# Nanobody substitutions against a Sinosporangium FAS1 domain-containing protein

Target sequence: MAGKPVVTAAASSPTLTTFAAAVKRADLTETLNKAKDITVFIPSNEAFSKVPKDKLSQLLGDKQKLTKVLNYHVVEGRKTPDDLKQGTLQTIDGGELITKNENGEITVNDAKVTCGNITTANATVYIIDKVLQPE

Starting nanobody binder (both chains numbered sequentially): QVQLVESGGGLVQAGGSLRLSCAASGFKGRIFETAWYRQAPGKEREWVAAINLRLPLTRYADSVKGRFTISRDNAKNTVYLQMNSLKPEDTAVYYCNVEAGVRRGKREDYWGQGTQVTVSA

The predicted pose of the binder on its target:
Amino acid sequence: MAGKPVVTAAASSPTLTTFAAAVKRADLTETLNKAKDITVFIPSNEAFSKVPKDKLSQLLGDKQKLTKVLNYHVVEGRKTPDDLKQGTLQTIDGGELITKNENGEITVNDAKVTCGNITTANATVYIIDKVLQPE
Amino acid sequence: QVQLVESGGGLVQAGGSLRLSCAASGFKGRIFETAWYRQAPGKEREWVAAINLRLPLTRYADSVKGRFTISRDNAKNTVYLQMNSLKPEDTAVYYCNVEAGVRRGKREDYWGQGTQVTVSA
Repeated sequence: MAGKPVVTAAASSPTLTTFAAAVKRADLTETLNKAKDITVFIPSNEAFSKVPKDKLSQLLGDKQKLTKVLNYHVVEGRKTPDDLKQGTLQTIDGGELITKNENGEITVNDAKVTCGNITTANATVYIIDKVLQPE
Repeated sequence: QVQLVESGGGLVQAGGSLRLSCAASGFKGRIFETAWYRQAPGKEREWVAAINLRLPLTRYADSVKGRFTISRDNAKNTVYLQMNSLKPEDTAVYYCNVEAGVRRGKREDYWGQGTQVTVSA
């Protein structure tokens, strides 16, 4: 992942392909790949499977809503596990994420980080087990 | 207090052009996105175009792609909508919508008063 921009890296990962496809559907691929020093909370394919099929179809069919949901997964700056100690992060969508890091157990809202602090060419990635929903 | 002032509307013949402006003032928090919406008589308000000010991305409704361009002048804190090749179906009141952070991470929408665009056949 370290030599690839974030969306390209996600598309090459067998467990992150749904996120990469959603980004492409929203026309965000180049924007996220070219952004300087961001943090992305990427839901795994398993995380997407927890979304009811009718709701996932509605989301993917509404590019404006999809863009807002995807932007809710993106924060300016590279955030370390220490940066995720009990606090809040403001996303590029404008909504906040509530973060906790208790003894290496990182959560973002109600999602668990399954693999974190992953370096890509332009982003730090945290893989999460649920899709984040803006209010 | 927060003010959004739209300008640039008017009457134009089909095929013509107009440039709308949305000037934002009085914001205490970060502006995250500015969008244009429009509402024709008897219809629901519909989204037209948006620009995300944090991660620059412009987006357009299918009905206006290739004809409308949204842009920002950071020095004037103003967002523009350049409307080319106007059609009678573009006739509507155009509203500026700004999404900004205001308190404790809350995001709120702000709306302007609207500017009338009328496209005659």

All structures and binding outcomes here are computational predictions, and none has been measured.

## Trial 1: isoleucine in place of Phe32

Q: The binder's Phe32, in CDR1, rests against the target's Gln90, Asp93 and Gly94. Is isoleucine here predicted to make a better binder?

A: No, a worse one. The variant cannot be placed reliably on the target. In this setting, the smaller side chain may not make up for the ring's broad contact.

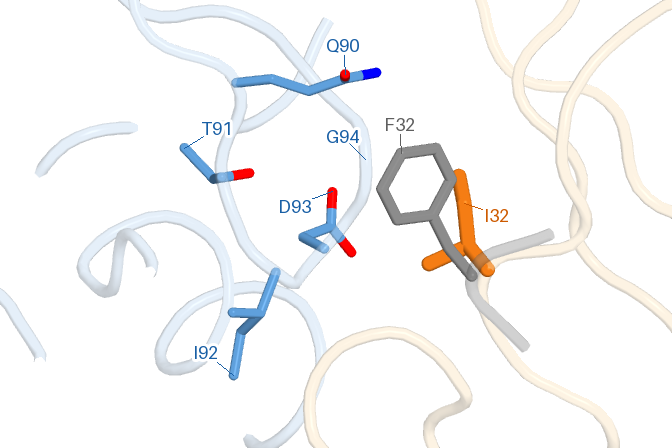
Isoleucine (orange) in place of Phe32 (gray), with target residues Gln90 to Gly94 (blue). Throughout, dashed lines are the polar contacts of just the one model drawn; the description keeps to bonds found in a majority of the models.

## Trial 2: glutamate in place of Arg107

Q: Arg107 in CDR3 forms a salt bridge with the target's Asp93, touches Gly94 and lies near the like-charged Lys68. What is glutamate likely to do to binding?

A: Likely diminish it. No dependable binding arrangement emerges. Glutamate might suit Lys68, but it probably turns the attraction to Asp93 into repulsion.

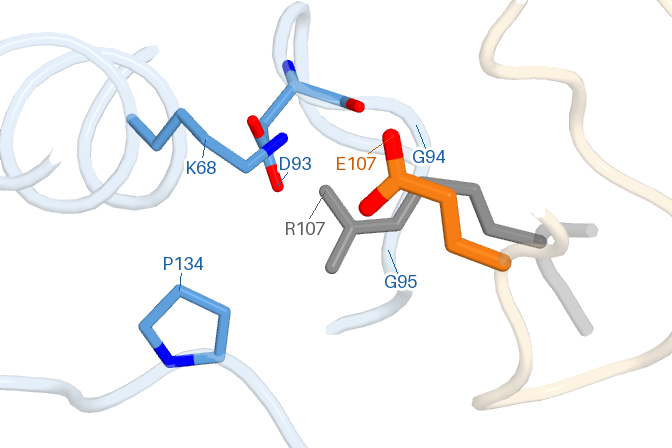
Glutamate in place of Arg107, near the target's Lys68, Asp93 and Gly94.

## Trial 3: isoleucine in place of Leu55, lysine in place of Gly105

Q: Leu55 in CDR2 contacts the target's Thr31, Ala35 and Ile92, while Gly105 in CDR3 makes a backbone hydrogen bond to the target's Glu96. Predict how this pair affects complex formation.

A: Complex formation is predicted to be disfavoured. The variant's position is uncertain, and neither substitution can be blamed individually.

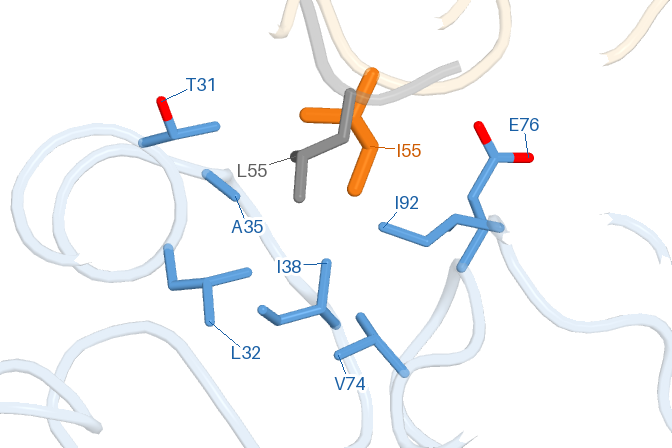
Isoleucine in place of Leu55, with the target's Thr31, Ala35 and Ile92.

## Trial 4: methionine in place of Gly101

Q: Gly101 in CDR3 has no lasting contact with the target. What is the predicted binding consequence of methionine?

A: Decline. The modelled complex is unreliable, and contacts do not explain the loss. The loop may need glycine's flexibility or small size.

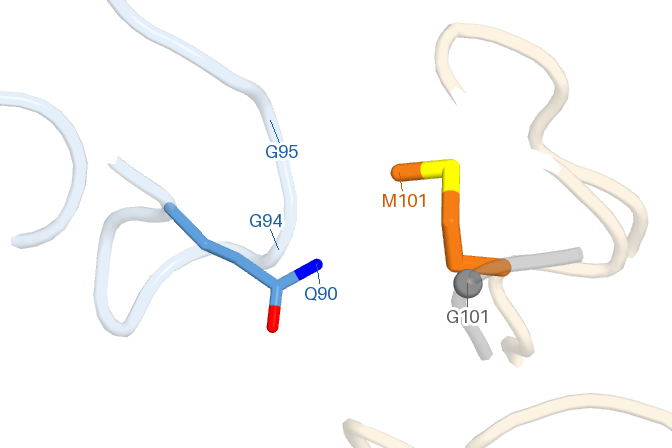
Methionine in place of Gly101, near the target's Gln90, Gly94 and Gly95.

## Trial 5: serine in place of Gly29

Q: Gly29 in CDR1 makes no consistent target contact. How is serine expected to alter recognition?

A: Recognition is predicted to be about unchanged, although the variant's placement is uncertain. A small side chain away from the target plausibly matters little. The starting nanobody remains the best design so far.

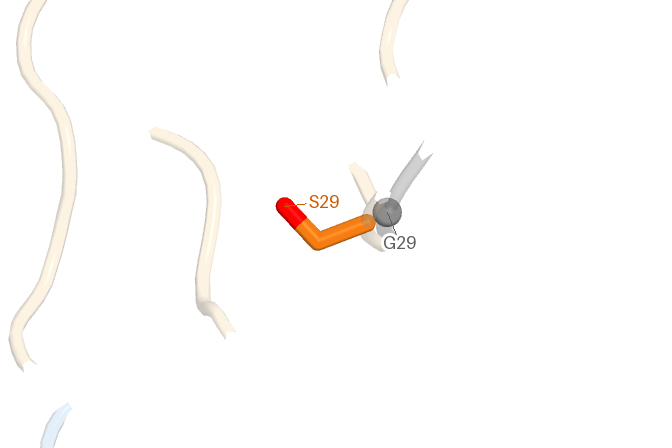
Serine in place of Gly29, with no target residue close enough to draw.

## Trial 6: valine in place of Arg59

Q: Arg59 in CDR2 hydrogen-bonds to the target's Gln64 and leans on Thr67. Would valine leave the nanobody binding any differently?

A: Yes, more strongly in the prediction, and valine is carried forward. It sits against the target's Lys63 and Thr67. The binder's Trp47 and the backbone of its Tyr60 now reach Lys63, and its Asp62 pairs with the target's Arg25, although the salt bridge from its Arg30 to Glu76 is among the losses. A short, uncharged side chain probably lets the framework settle against this lysine-bearing helix.

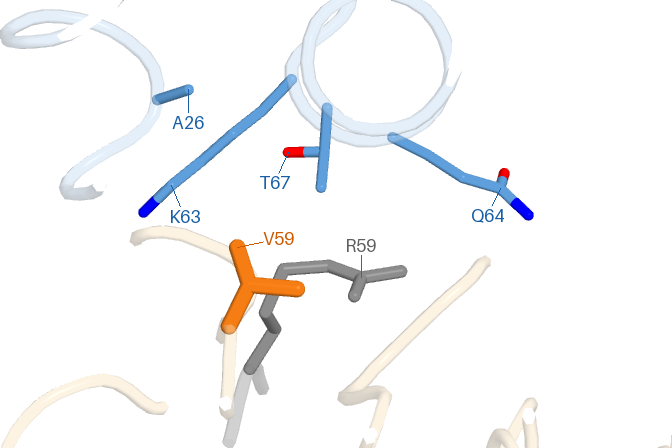
Valine in place of Arg59, beside the target's Lys63, Gln64 and Thr67.

## Trial 7: isoleucine in place of Leu55, proline in place of Gly105

Q: The binder's Leu55 now touches the target's Ala35 and Ile92, and its Gly105 only grazes Glu96. Is this pair predicted to make a better binder?

A: No, it is about the same, and neither substitution is kept. Ile55 meets the target's Glu76 and Ile92, Pro105 brushes Glu135, and the binder's Asp62 loses its salt bridge. Retaining hydrophobic contact with Ile92 may be enough at position 55.

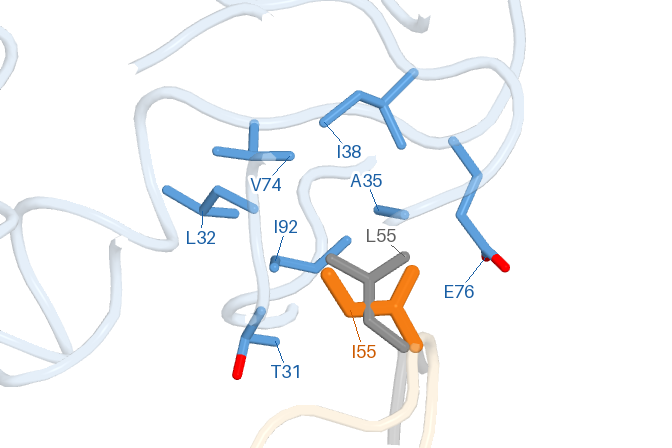
Isoleucine in place of Leu55, with the target's Ala35, Glu76 and Ile92.

## Trial 8: isoleucine in place of Phe32, tyrosine in place of Val102

Q: The binder's Phe32 now lies against the target's Gln90 and Gly94, while Val102 in CDR3 has no stable contact. What is this pair likely to do to binding?

A: Likely enhance it, and both substitutions join Val59 in the best design so far. Ile32 touches only Gly94, and Tyr102 finds no steady partner, so contacts do not explain the gain. Isoleucine alone fared worse in trial 1, suggesting that Tyr102 or the Val59 background matters.

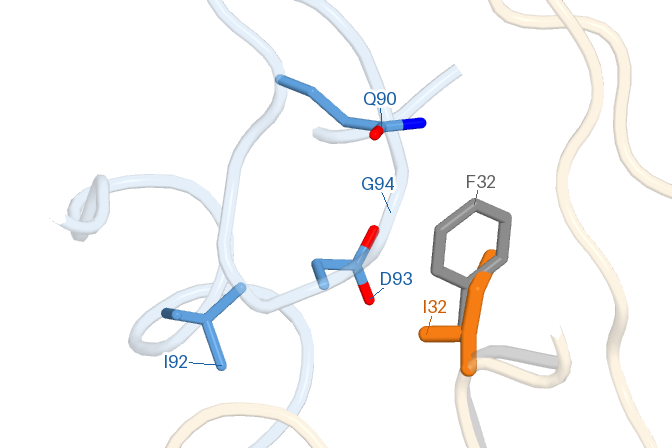
Isoleucine in place of Phe32, near the target's Gln90, Asp93 and Gly94.

## Trial 9: arginine in place of Val59

Q: The binder's Val59 rests on the target's Lys63. Predict how restoring arginine affects complex formation.

A: Complex formation is predicted to be strongly disfavoured, with no trustworthy placement. A long, positive side chain probably fits poorly beside Lys63, consistent with trial 6.

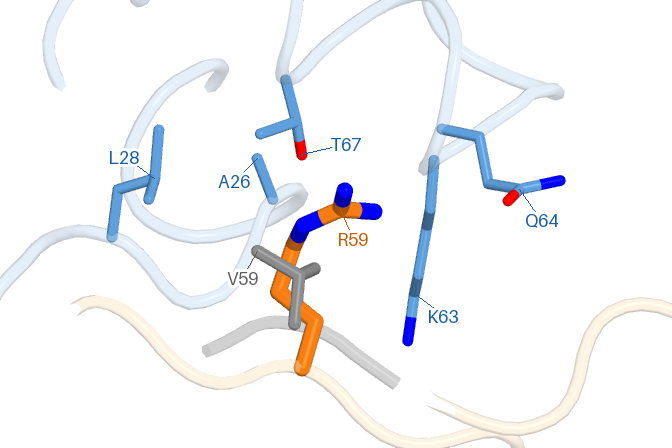
Arginine in place of Val59, with the target's Lys63, Gln64 and Thr67.

## Trial 10: valine in place of Ile32, isoleucine in place of Leu55

Q: The binder's Ile32 touches the target's Gly94, and its Leu55 touches Ile92. What is the predicted binding consequence of this pair?

A: Decline. The drop is large, yet Val32 contacts Asp93 and Gly94 and Ile55 still meets Ile92, leaving it unexplained. The tolerance of Ile55 in trial 7 casts suspicion on Val32, but neither is tested alone.

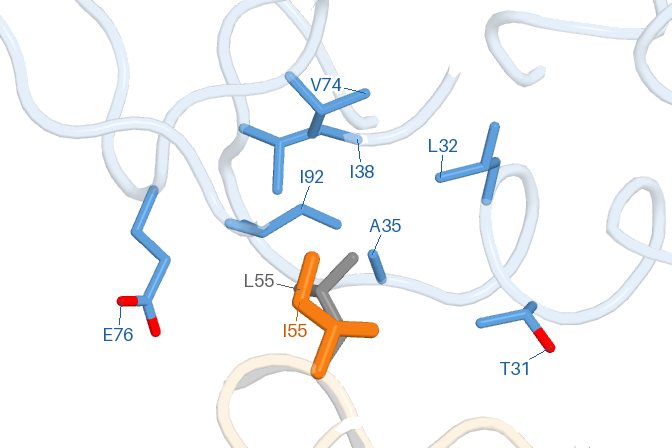
Isoleucine in place of Leu55, near the target's Thr31, Ala35 and Ile92.

## Trial 11: lysine in place of Leu57, arginine in place of Val59

Q: In CDR2, Leu57 nestles against the target's Leu28 and Thr31, and Val59 against Lys63. How is this pair expected to alter recognition?

A: Recognition is predicted to worsen greatly, and the complex is poorly defined. Arg59 alone causes a large loss in trial 9, so lysine's share cannot be read from this pair.

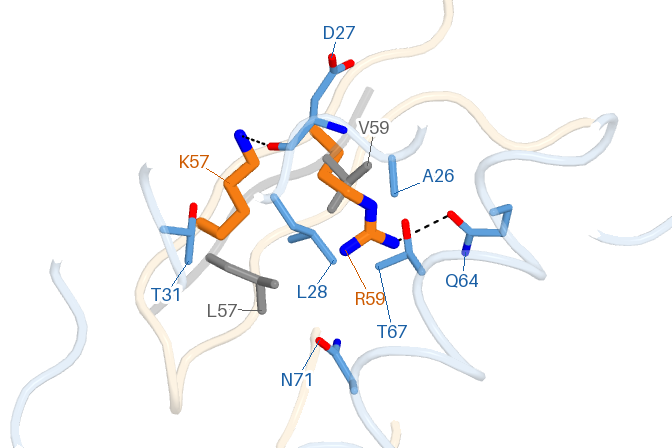
Lysine in place of Leu57 and arginine in place of Val59, near the target's Leu28, Thr31 and Thr67.

## Trial 12: arginine in place of Val59, proline in place of Gly101

Q: The binder's Val59 contacts the target's Lys63, while its Gly101 has no regular partner. Would this pair change binding relative to the best design so far?

A: Yes, predicted binding is far weaker, with no reliable arrangement. Proline could restrict CDR3, but Arg59 may account for the loss by itself.

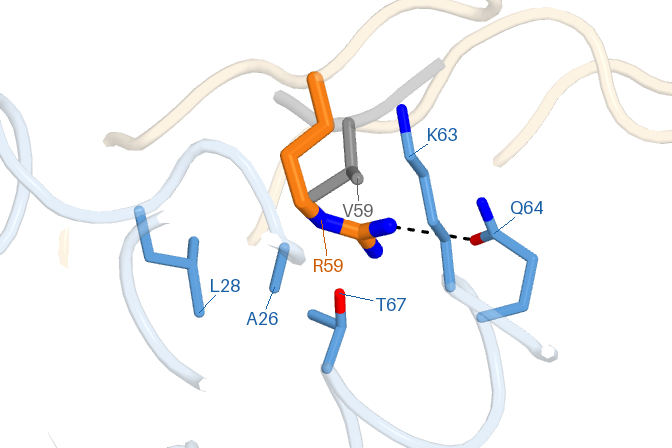
Arginine in place of Val59, near the target's Leu28, Lys63 and Thr67.

## Trial 13: lysine in place of Leu57

Q: The binder's Leu57 lies on the target's Leu28 and Thr31. Is lysine alone predicted to make a better binder?

A: No, a far worse one, which cannot be positioned with confidence. The likely cost is trading a hydrophobic contact with Leu28 for a charge that prefers water.

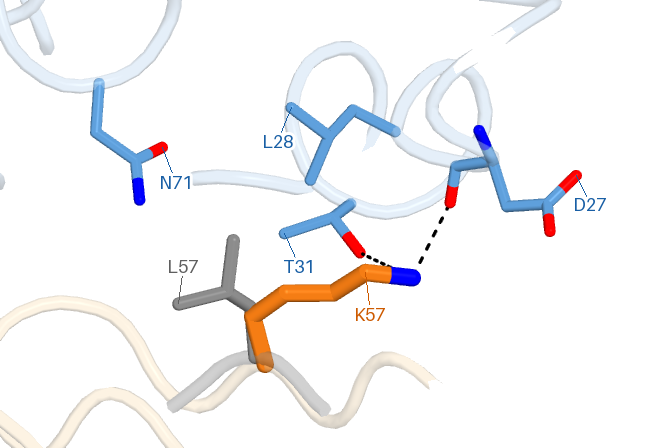
Lysine in place of Leu57, with the target's Asp27, Leu28 and Thr31.

## Trial 14: tryptophan in place of Glu99

Q: Glu99 in CDR3 forms a salt bridge with the target's Lys68. What is tryptophan likely to do to binding?

A: Likely diminish it sharply. No convincing complex is modelled. Tryptophan cannot supply the negative charge that pairs with Lys68, and its bulk may crowd the site.

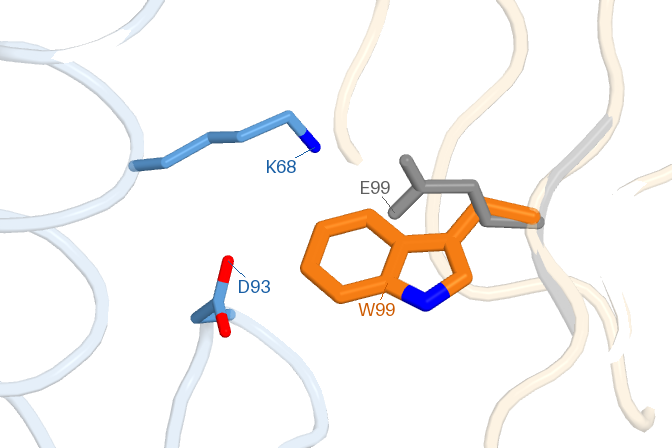
Tryptophan in place of Glu99, laid onto the earlier design's pose beside the target's Lys68 and Asp93.

## Trial 15: lysine in place of Arg107

Q: The binder's Arg107 lies against the target's Asp93, forming a salt bridge and a hydrogen bond to its backbone, with Lys68 nearby. Predict how lysine affects complex formation.

A: Complex formation is predicted to be favoured, and Lys107 is carried forward. It keeps both polar links to Asp93, remains near Lys68 and shifts its packing to Gly94. Together with trial 2, this suggests that the site wants a positive charge, with lysine's slimmer tip fitting better.

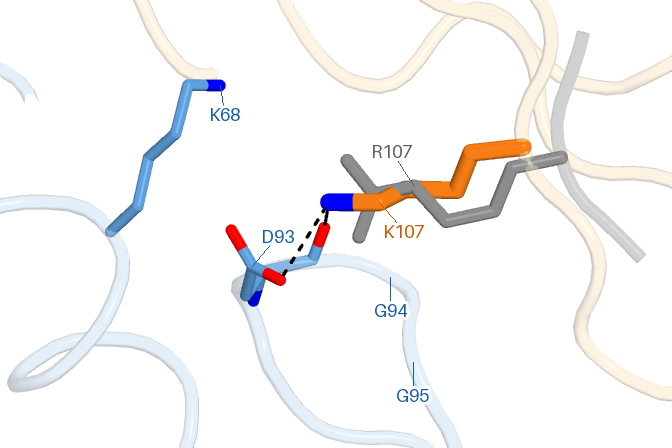
Lysine in place of Arg107, with the target's Lys68, Asp93 and Gly94.

## Trial 16: alanine in place of Ile32, tyrosine in place of Gly105

Q: The binder's Ile32 contacts the target's Gly94, and its Gly105 skims Gly94, Gly95 and Glu96. What is the predicted binding consequence of this pair?

A: Decline. The loss is large. Ala32 scarcely reaches the target's Asp93 and Gly94, while Tyr105 settles on Ile98. Reduced packing at position 32 or a displaced CDR3 could be responsible, and the trial cannot separate them.

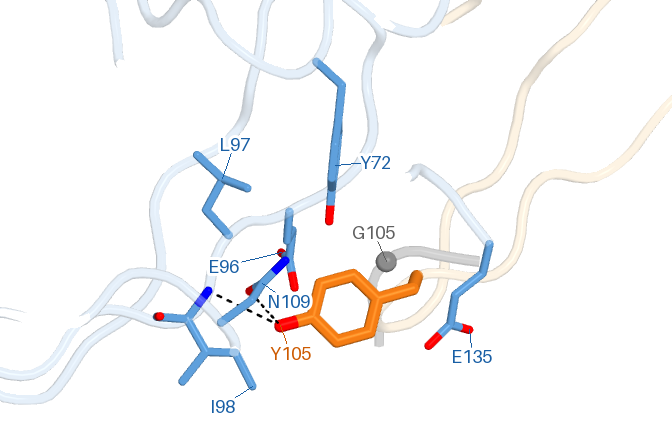
Tyrosine in place of Gly105, with the old binder laid onto the new pose near the target's Glu96 and Ile98.

## Trial 17: arginine in place of Val59, lysine in place of Arg103

Q: The binder's Val59 now sits against the target's Leu28 and Thr67, while Arg103 in CDR3 makes no persistent contact. How is this pair expected to alter recognition?

A: Recognition is predicted to worsen greatly, and the binder's placement is doubtful. Arg59 is the likelier cause given its history, though Lys103 is not tested separately.

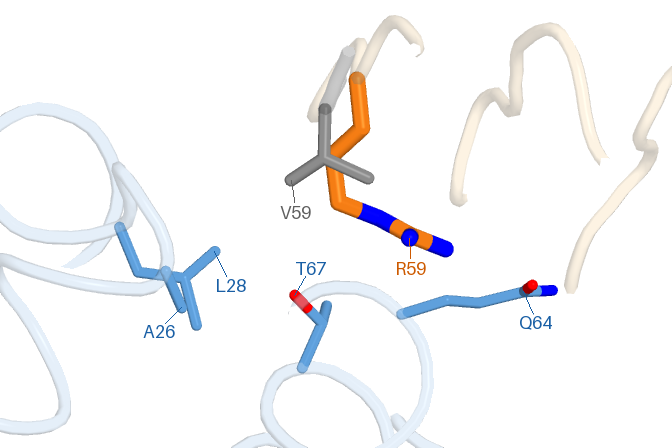
Arginine in place of Val59, beside the target's Leu28, Gln64 and Thr67.

## Trial 18: arginine in place of Val59

Q: The binder's Val59 touches the target's Leu28 and Thr67. With Lys107 present, would arginine alone leave it binding any differently?

A: Yes, far more weakly in the prediction. Arg59 keeps Thr67 but loses Leu28, and the binder's Tyr60 and Asp62 lose their links to the target's Lys63. The binder's Arg30 regains its salt bridge to Glu76, which does not compensate. Arginine probably keeps the framework from seating closely.

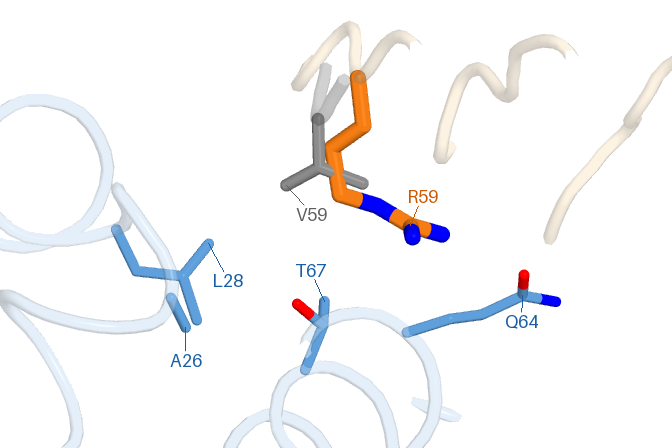
Arginine in place of Val59, with the target's Ala26, Leu28 and Thr67.

## What this target wants from a binder

The best design overall comes from trial 15 and carries Ile32, Val59, Tyr102 and Lys107. It is predicted to bind far better than the starting nanobody, with a confidently modelled interface.

Final sequence: QVQLVESGGGLVQAGGSLRLSCAASGFKGRIIETAWYRQAPGKEREWVAAINLRLPLTVYADSVKGRFTISRDNAKNTVYLQMNSLKPEDTAVYYCNVEAGYRRGKKEDYWGQGTQVTVSA

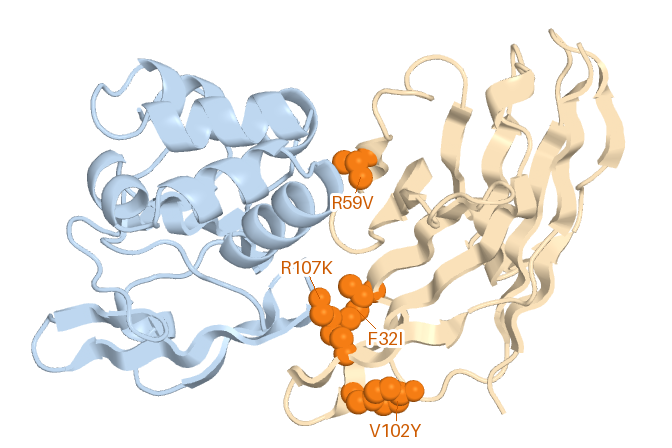
The final complex, with the target pale blue, the binder pale orange and side chains that differ from the start as orange spheres.

The predictions favour nonpolar CDR2 side chains against the target's helices: leucine at binder position 57, on Leu28 and Thr31, and compact valine at 59, on Leu28 and Thr67. They also favour complementary charges in CDR3, with Glu99 facing the target's Lys68 and Lys107 facing Asp93. The binder's Ile32, against Gly94, is favoured in the company of Val59 and Tyr102, though its own contribution is unresolved.

Other modelled contacts support these. The binder's Asn52, Arg54 and Leu55 gather around the target's Ile92, with Arg54 also pairing with Glu76. Its Glu33 adds a second salt bridge to Lys68. In the framework, Tyr37 and Trp47 meet the target's Gln64, the Tyr60 backbone bonds to Lys63, Asp62 pairs with Arg25 and Lys63, and Lys65 pairs with Asp27.

The predictions argue against long, positive side chains at binder positions 57 and 59, tryptophan at 99, a negative charge at 107 and methionine at 101. Side chains smaller than isoleucine at 32 also look risky, although they are tested only alongside other substitutions.